Student: Which surface of the target does this antibody cover?

Tutor: The target is a CopG-like ribbon-helix-helix domain-containing protein from Cyanophyceae. The antibody Fv lies across helices and adjoining loops toward its C-terminal end, where glutamates sit beside leucines and valines. All structures and binding effects here are predictions from modelled interfaces, not measurements.

Student: Here are the sequences, numbered sequentially along each chain.

Target: MKRLAGYLPDPVFEYLEKWAEEENRSLSSLVGFVLERAVRERQKERGETMPSKSEPLPDYKNLAQVVMHHLSKLVDSGKFPNGRLKELMSGAAPTEVEVLRIALICGLTEEYVSSLPLNGGSNAKSTSRTK

Starting antibody: VH: QVQLVQSGAEVKKPGASVKVSCKASGYTFTHYWLHWVRQAPGQGLEWMGRIYPRQGVTKYAPRLQDRVTMTRDTSTSTVYMELSSLRSEDTAVYYCARALSRDSSYWGQGTTVTVSS VL: DVVMTQSPLSLPVTLGQPASISCKSSQSLSDSDGDTVLNWFQQRPGQSPRRLIYWVSILDSGVPDRFSGSGSGTDFTLKISRVEAEDVGVYYCMQAESDPPTFGQGTRLEIK

Modelled complex:
């Protein structure tokens, strides 16, 4: 589990305190429950699937596998130009923004997607200077 | 706690080169792009380029592409920006940053480079 | 390159009053629904820039809720609902939807 901290408007904070008391639970426990539910609702609205506690994420070997496994969601997003997803599945290096989008759309963390090797040797070469 | 700590101020003559370092700590260095952004005195921010430390892949601003080189050393968690053929208009504060990450954004303290004739 | 044009360039504001900063791009940054990589940065006097907002409207951690962002297409706005003394500085928009990333020229916010 990861720690989250932040500030809330006083009326919101006071309501959460009252709510936690009504349910005989800690404020921290209630906040976690409310946020998890809100995330699930947003994922449903976007057609995304949230990993369950009993269903671990697939162990992808490389970025191309992520793209192949989630291809319909990535196509449906409209965020990738024609042919770009094919390039990524063939081992092309993603842009930073593409990593951020793949992570969001596929329900993965930015750090996890960034940790994945690229498919093929074209991106394993050289300290290339892109155009 | 994430930190980006840059090398110290530099004074250079026109035509020289400068190499600025940025040491990252508190996160997995290889998993996040680092950007270089500069700011001339009294002026706005100019994006110079980015590097992906895991593979050393770079993208440079077209205006600087022929003079800038970005590299990294994964063993020291350090990125480098080298700017060659310095001109007086290259006088600026140079920043390294995790600028675009959705997880969080961090900026180095800045490195003043002065190019004087 | 996408040119980002900010207005106003100088923004004197009375403490406690709202402020609004516009950022316009030379081409549309939205393809379909407005998930756009457009960020807002604050630079206080003598400090490094700090990100306030990412992807148009999402507040960064630790940023007060008096800041908000909105917009789509070519028109984006940063708002401060009640300006405080600590808000003095220069504000930049930055797009990263199209390479290369580009900044607006900055808006200097001052207390009058």
């Amino acid at each position: 589990m990861k720690r989250l901290a932040g500030y809330l408007p006083d009326p919101v904070f006071e309501y959460l305190e009252k709510w936690a008391e009504e349910e005989n639970r800690s404020l921290s426990s209630l906040v976690g429950f409310v946020l998890e539910r809100a995330v699930r609702e947003r994922q449903k609205e976007r057609g995304e699937t949230m990993p369950s506690k009993s269903e671990p994420l697939p162990d992808y070997k490389n970025l191309a596998q992520v793209v192949m496994h989630h291809l319909s969601k990535l196509v449906d997003s409209g965020k990738f130009p024609n042919g770009r997803l094919k390039e990524l599945m063939s081992g092309a290096a993603p842009t930073e923004v593409e990593v951020l989008r793949i992570a969001l759309i596929c329900g993965l963390t930015e750090e996890y997607v960034s940790s994945l090797p690229l498919n093929g040797g074209s991106n394993a070469k050289s300290t290339s200077r892109t155009k | 706690q994430v930190q980006l700590v840059q090398s110290g101020a530099e004074v250079k003559k026109p035509g020289a080169s400068v190499k600025v370092s940025c040491k990252a700590s508190g996160y997995t260095f290889t998993h996040y792009w680092l950007h270089w952004v500069r700011q001339a005195p009294g002026q706005g921010l100019e994006w110079m380029g980015r590097i992906y430390p895991r593979q050393g892949v770079t993208k440079y601003a077209p205006r600087l592409q022929d003079r800038v080189t970005m590299t990294r050393d994964t063993s020291t968690s350090t990125v480098y920006m080298e700017l060659s053929s310095l001109r007086s208009e290259d006088t600026a504060v140079y920043y390294c940053a995790r600028a675009l990450s959705r997880d969080s954004s961090y900026w180095g303290q800045g490195t003043t480079v002065t190019v004087s004739s | 390159d996408v040119v980002m044009t900010q207005s106003p360039l100088s923004l004197p504001v009375t403490l406690g009053q709202p402020a609004s900063i516009s950022c316009k791009s030379s081409q549309s940054l939205s393809d379909s629904d407005g998930d756009t990589v457009l960020n807002w940065f604050q630079q206080r006097p003598g400090q490094s820039p700090r990100r306030l907002i990412y992807w148009v409207s999402i507040l960064d951690s630790g940023v007060p809720d008096r800041f908000s962002g909105s917009g789509s297409g070519t028109d984006f706005t940063l708002k401060i609902s009640r300006v405080e003394a600590e808000d003095v500085g220069v504000y930049y928009c930055m797009q990263a939807e199209s390479d290369p990333p580009t900044f607006g020229q900055g808006t200097r916010l001052e207390i009058k």

What does heavy-chain W33→F do in the first round?

Tutor: Predicted affinity stays about level, so the parent sequence, the best design so far, keeps tryptophan. In CDR-H1, W33 rests against target T95, E96 and V99, while the smaller phenylalanine reaches only E96. The pose shifts and heavy-chain R54 loses hydrogen bonds, but light-chain D35 gains a salt bridge to target K79, which may compensate.

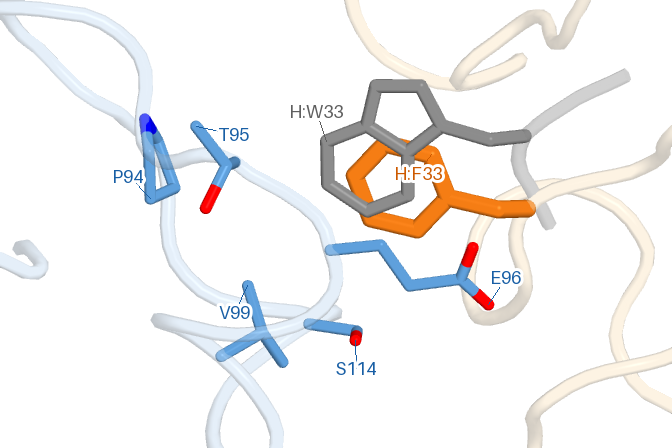
Heavy-chain W33→F near target T95, E96 and V99, with the old side chain gray, the new one orange and target residues blue. Throughout, dashed lines are the polar contacts of just the one model drawn; the discussion ignores those that don't recur across predictions.

Student: What about heavy-chain Q55→Y, in CDR-H2?

Tutor: There is little change in predicted affinity, and the mutation is dropped. Glutamine and tyrosine both lie against target L118, so the aromatic ring seems to add little beside this loop.

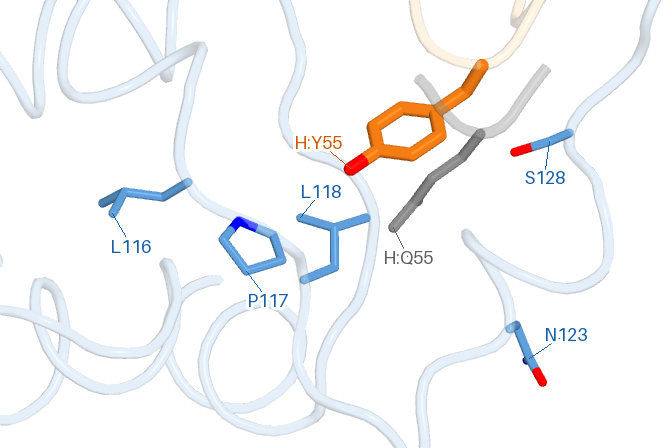
Heavy-chain Q55→Y near target L116, P117 and L118.

Student: And heavy-chain Q55→R?

Tutor: Predicted affinity rises, and R55 enters the parent sequence. Arginine touches target L118 just as glutamine does, but the pose shifts and heavy-chain Y32 gains a hydrogen bond to target E111. The benefit may be indirect, since the local contact does not explain it.

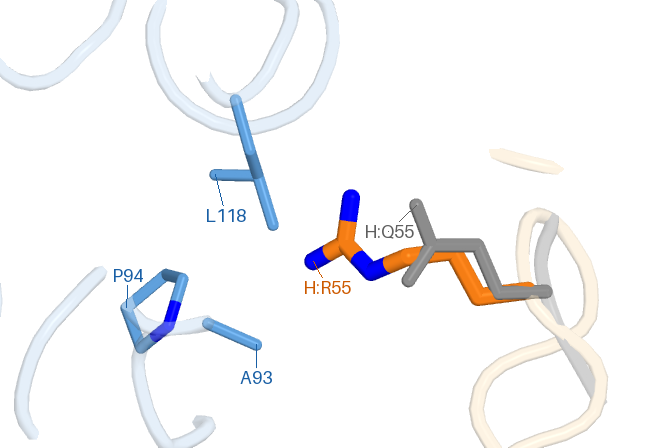
Heavy-chain Q55→R near target A93, P94 and L118, with the old binder laid onto the new pose.

Student: How does heavy-chain L100→R, in CDR-H3, fare?

Tutor: Predicted affinity falls sharply, so leucine stays. It sits against target E96, which might seem an inviting partner for a positive charge. Yet the arginine variant cannot be placed reliably, leaving no new contacts to interpret. Perhaps the longer, charged side chain does not fit here.

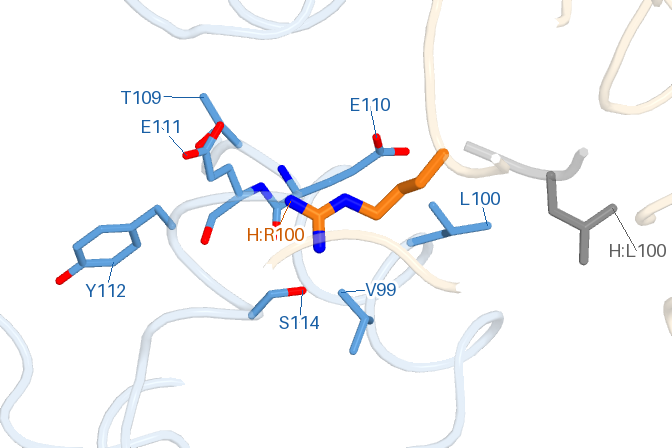
Heavy-chain L100→R laid onto the earlier design's pose, near target V99, L100 and E110.

Student: What happens with heavy-chain R102→W, in the same loop?

Tutor: It leaves predicted affinity about where it is, and the parent sequence is unchanged. Arginine leans on target L104 while its backbone hydrogen-bonds to target E110. Tryptophan keeps those contacts, adds packing against target L100 and E110, and hydrogen-bonds to the backbone of that L100. Extra contacts do not automatically make a better design.

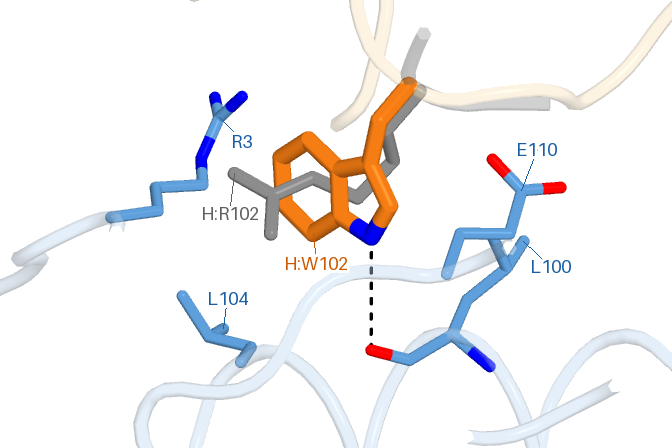
Heavy-chain R102→W near target L100, L104 and E110, with the old binder laid onto the new pose.

Student: And the round with heavy-chain L100→I?

Tutor: Predicted affinity falls, and leucine is retained. Isoleucine still meets target E96 and also reaches target L100. As the pose shifts, light-chain D35 trades its backbone hydrogen bond to target K79 for a salt bridge. These contacts do not clearly explain the decline, though branching closer to the backbone may suit the loop less well.

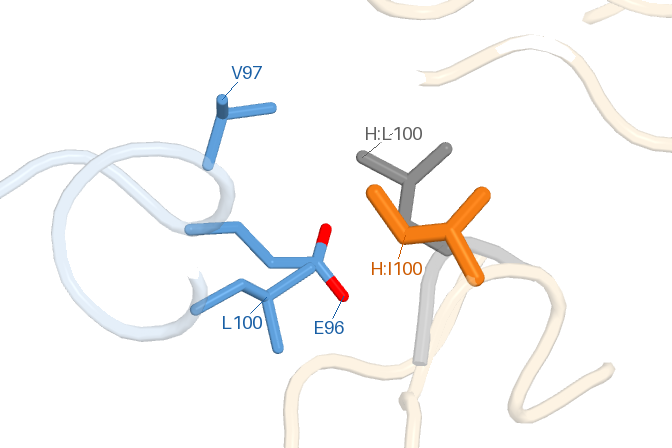
Heavy-chain L100→I near target E96, V97 and L100.

Student: What does heavy-chain R102→V give?

Tutor: A rise in predicted affinity, so V102 joins R55 in the parent sequence. Valine keeps the backbone hydrogen bond to target E110 and nestles against target L100 as well as L104. A compact nonpolar side chain plausibly suits those leucines. In the shifted pose, neighbouring heavy-chain D103 settles against target T109 and E110 and hydrogen-bonds to the E110 backbone. These gains apparently outweigh losses elsewhere, including the bond from heavy-chain Y32 to target E111.

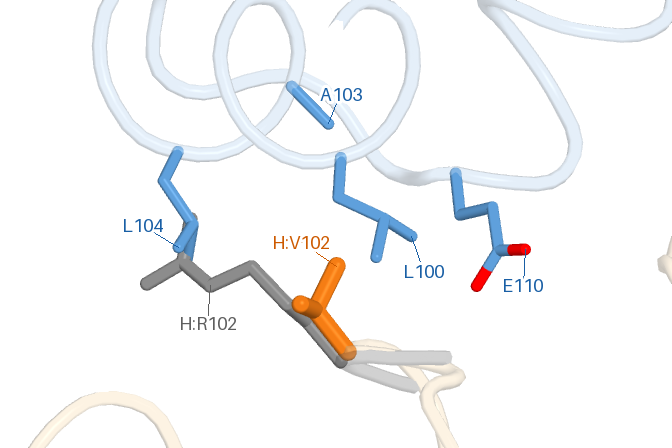
Heavy-chain R102→V near target L100, L104 and E110, with the old binder laid onto the new pose.

Student: What does heavy-chain W33→F do in this parent sequence?

Tutor: This time predicted affinity falls steeply, and tryptophan stays. Phenylalanine again keeps target E96 while losing T95 and V99, but no new salt bridge to target K79 appears. That may leave the lost packing uncompensated. A mutation tolerated in one background can be costly in another.

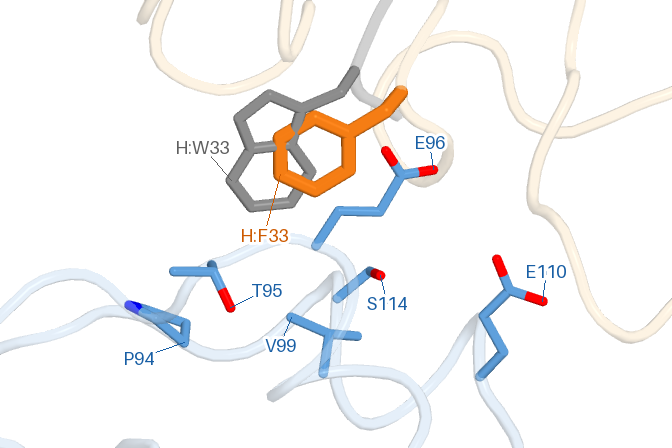
Heavy-chain W33→F near target T95, E96, V99 and E110.

Student: How about heavy-chain S101→A, in CDR-H3?

Tutor: The fall in predicted affinity is large, so serine is kept. Serine hydrogen-bonds to target E110, whereas alanine has no hydroxyl and only grazes target L100 and E110. Heavy-chain D103 also loses its packing against target T109 and E110. The hydroxyl probably both satisfies the glutamate and helps position the loop.

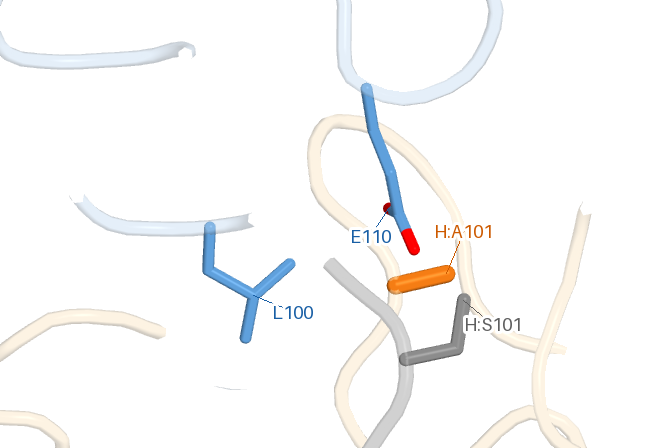
Heavy-chain S101→A near target L100 and E110.

Student: What comes of heavy-chain D103→Y?

Tutor: Predicted affinity falls a long way, and the mutation is discarded. This CDR-H3 aspartate sits near the like charge of target E110, but it also fits against target T109 and E110 and hydrogen-bonds to the backbone of E110 and E111. The tyrosine variant has no dependable pose, so it is only an inference that the bulky ring disrupts this arrangement.

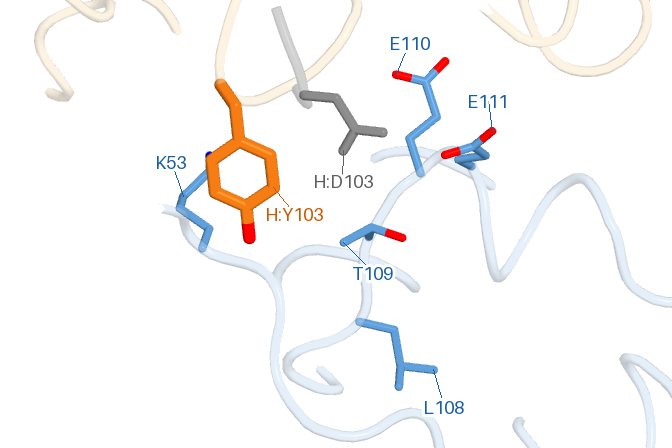
Heavy-chain D103→Y laid onto the earlier design's pose, near target T109, E110 and E111.

Student: And reversing the charge, with heavy-chain D103→R?

Tutor: That also makes predicted affinity fall sharply, so aspartate remains. Arginine forms a salt bridge with target E21 but gives up aspartate's contacts with target T109, E110 and E111. Heavy-chain V102 also comes away from target L104. A short side chain that accepts backbone hydrogen bonds seems to matter more here than pairing opposite charges.

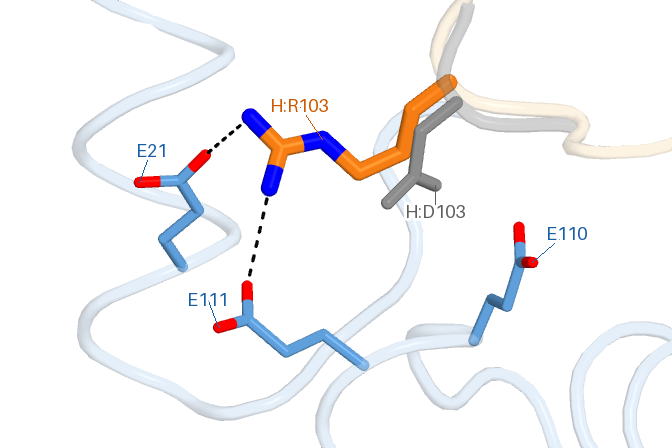
Heavy-chain D103→R near target E21, E110 and E111, with the old binder laid onto the new pose.

Student: What about heavy-chain R55→Q, which restores the starting residue?

Tutor: Predicted affinity falls markedly, and the parent sequence keeps arginine. Either residue only brushes target L118 in this background. The pose shifts and heavy-chain D103 loses its packing with target T109, but the contacts do not account for so large an effect.

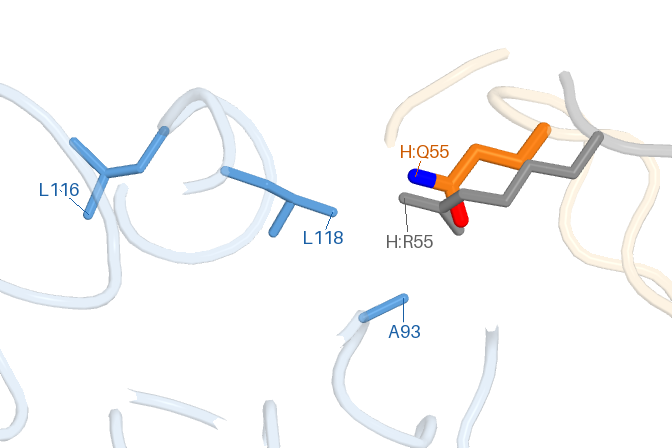
Heavy-chain R55→Q near target A93, L116 and L118.

Student: How does the neighbouring mutation, heavy-chain R54→Q, turn out?

Tutor: With glutamine, predicted affinity falls, so R54 stays. From CDR-H2, arginine hydrogen-bonds to the backbone of target S114, S115 and L116, where a helix gives way to a loop. Glutamine holds only S114. Arginine's reach and broad donor group probably suit the carbonyls exposed at a helix end.

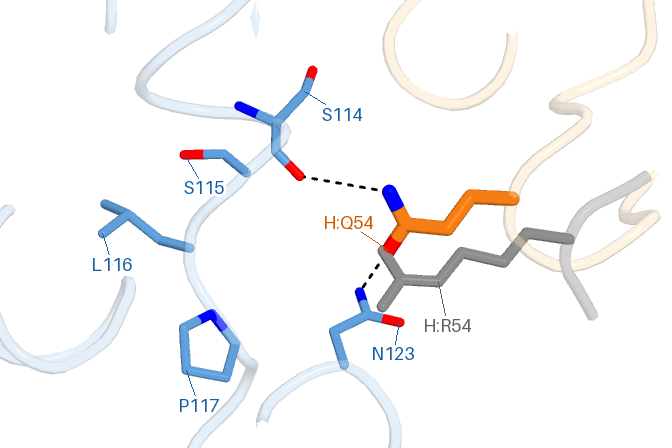
Heavy-chain R54→Q near target S114, S115 and L116.

Student: And heavy-chain A99→S?

Tutor: Predicted affinity falls heavily, and alanine is retained. It lies at the start of CDR-H3 without any consistent target contact, and the serine variant's placement is uncertain. Contacts offer no explanation, though an added hydroxyl could disturb the loop's shape.

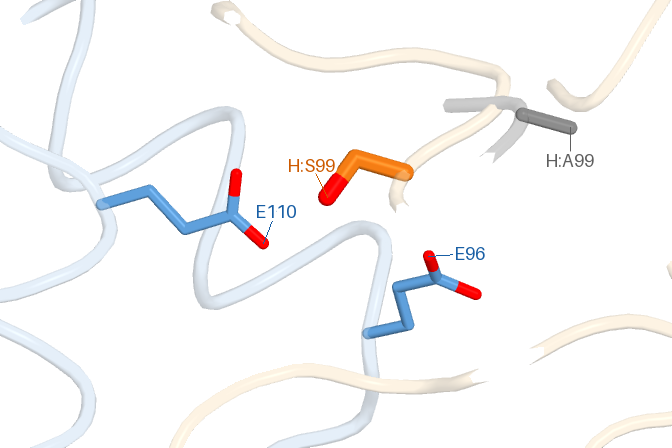
Heavy-chain A99→S laid onto the earlier design's pose, near target E96 and E110.

Student: Which design is best overall?

Tutor: The one carrying heavy-chain Q55→R + R102→V. Its predicted affinity is far above the starting antibody's, and its interface is modelled with confidence.

Final antibody: VH: QVQLVQSGAEVKKPGASVKVSCKASGYTFTHYWLHWVRQAPGQGLEWMGRIYPRRGVTKYAPRLQDRVTMTRDTSTSTVYMELSSLRSEDTAVYYCARALSVDSSYWGQGTTVTVSS VL: DVVMTQSPLSLPVTLGQPASISCKSSQSLSDSDGDTVLNWFQQRPGQSPRRLIYWVSILDSGVPDRFSGSGSGTDFTLKISRVEAEDVGVYYCMQAESDPPTFGQGTRLEIK

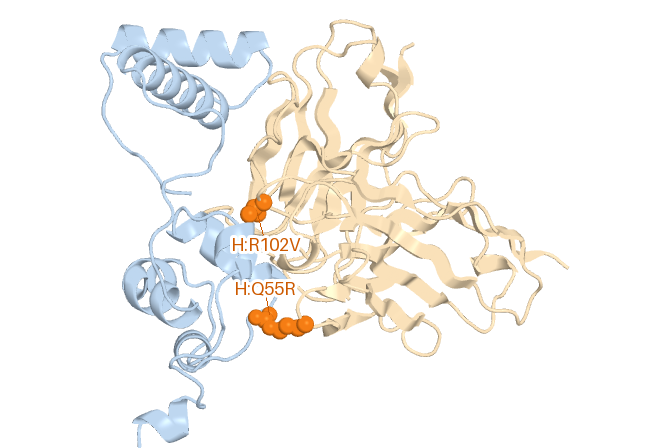
The whole final complex, with the target pale blue, the binder pale orange and the side chains from heavy-chain Q55→R + R102→V as orange spheres.

Student: So what does this target want from a binder?

Tutor: The predictions favor a closely fitted heavy-chain CDR-H3: leucine at 100 against target E96, a hydroxyl at 101 for target E110, compact nonpolar valine at 102 against target L100 and L104, and aspartate at 103 for the backbone of target E110 and E111.

Elsewhere in the heavy chain, they favor tryptophan's broad ring at 33, arginine at 54 for the target's helix end, and arginine at 55 for reasons that remain unclear. Other contacts, untested by mutation, complete the modelled interface. Heavy-chain T28, H31 and Y32 gather around target E111, and heavy-chain H35 hydrogen-bonds to target E96. Light-chain V37 and W55 cover nonpolar target residues, while light-chain D33 and E97 pair with target K79 and R101, respectively.

In the heavy chain, the predictions argue against shrinking W33, replacing R54 or R55 with glutamine, adding a hydroxyl at 99, putting arginine or isoleucine at 100, removing the hydroxyl at 101, or placing bulky residues at 103. A nearby target glutamate is not reason enough to introduce arginine, because fit and backbone hydrogen bonds appear to count for more.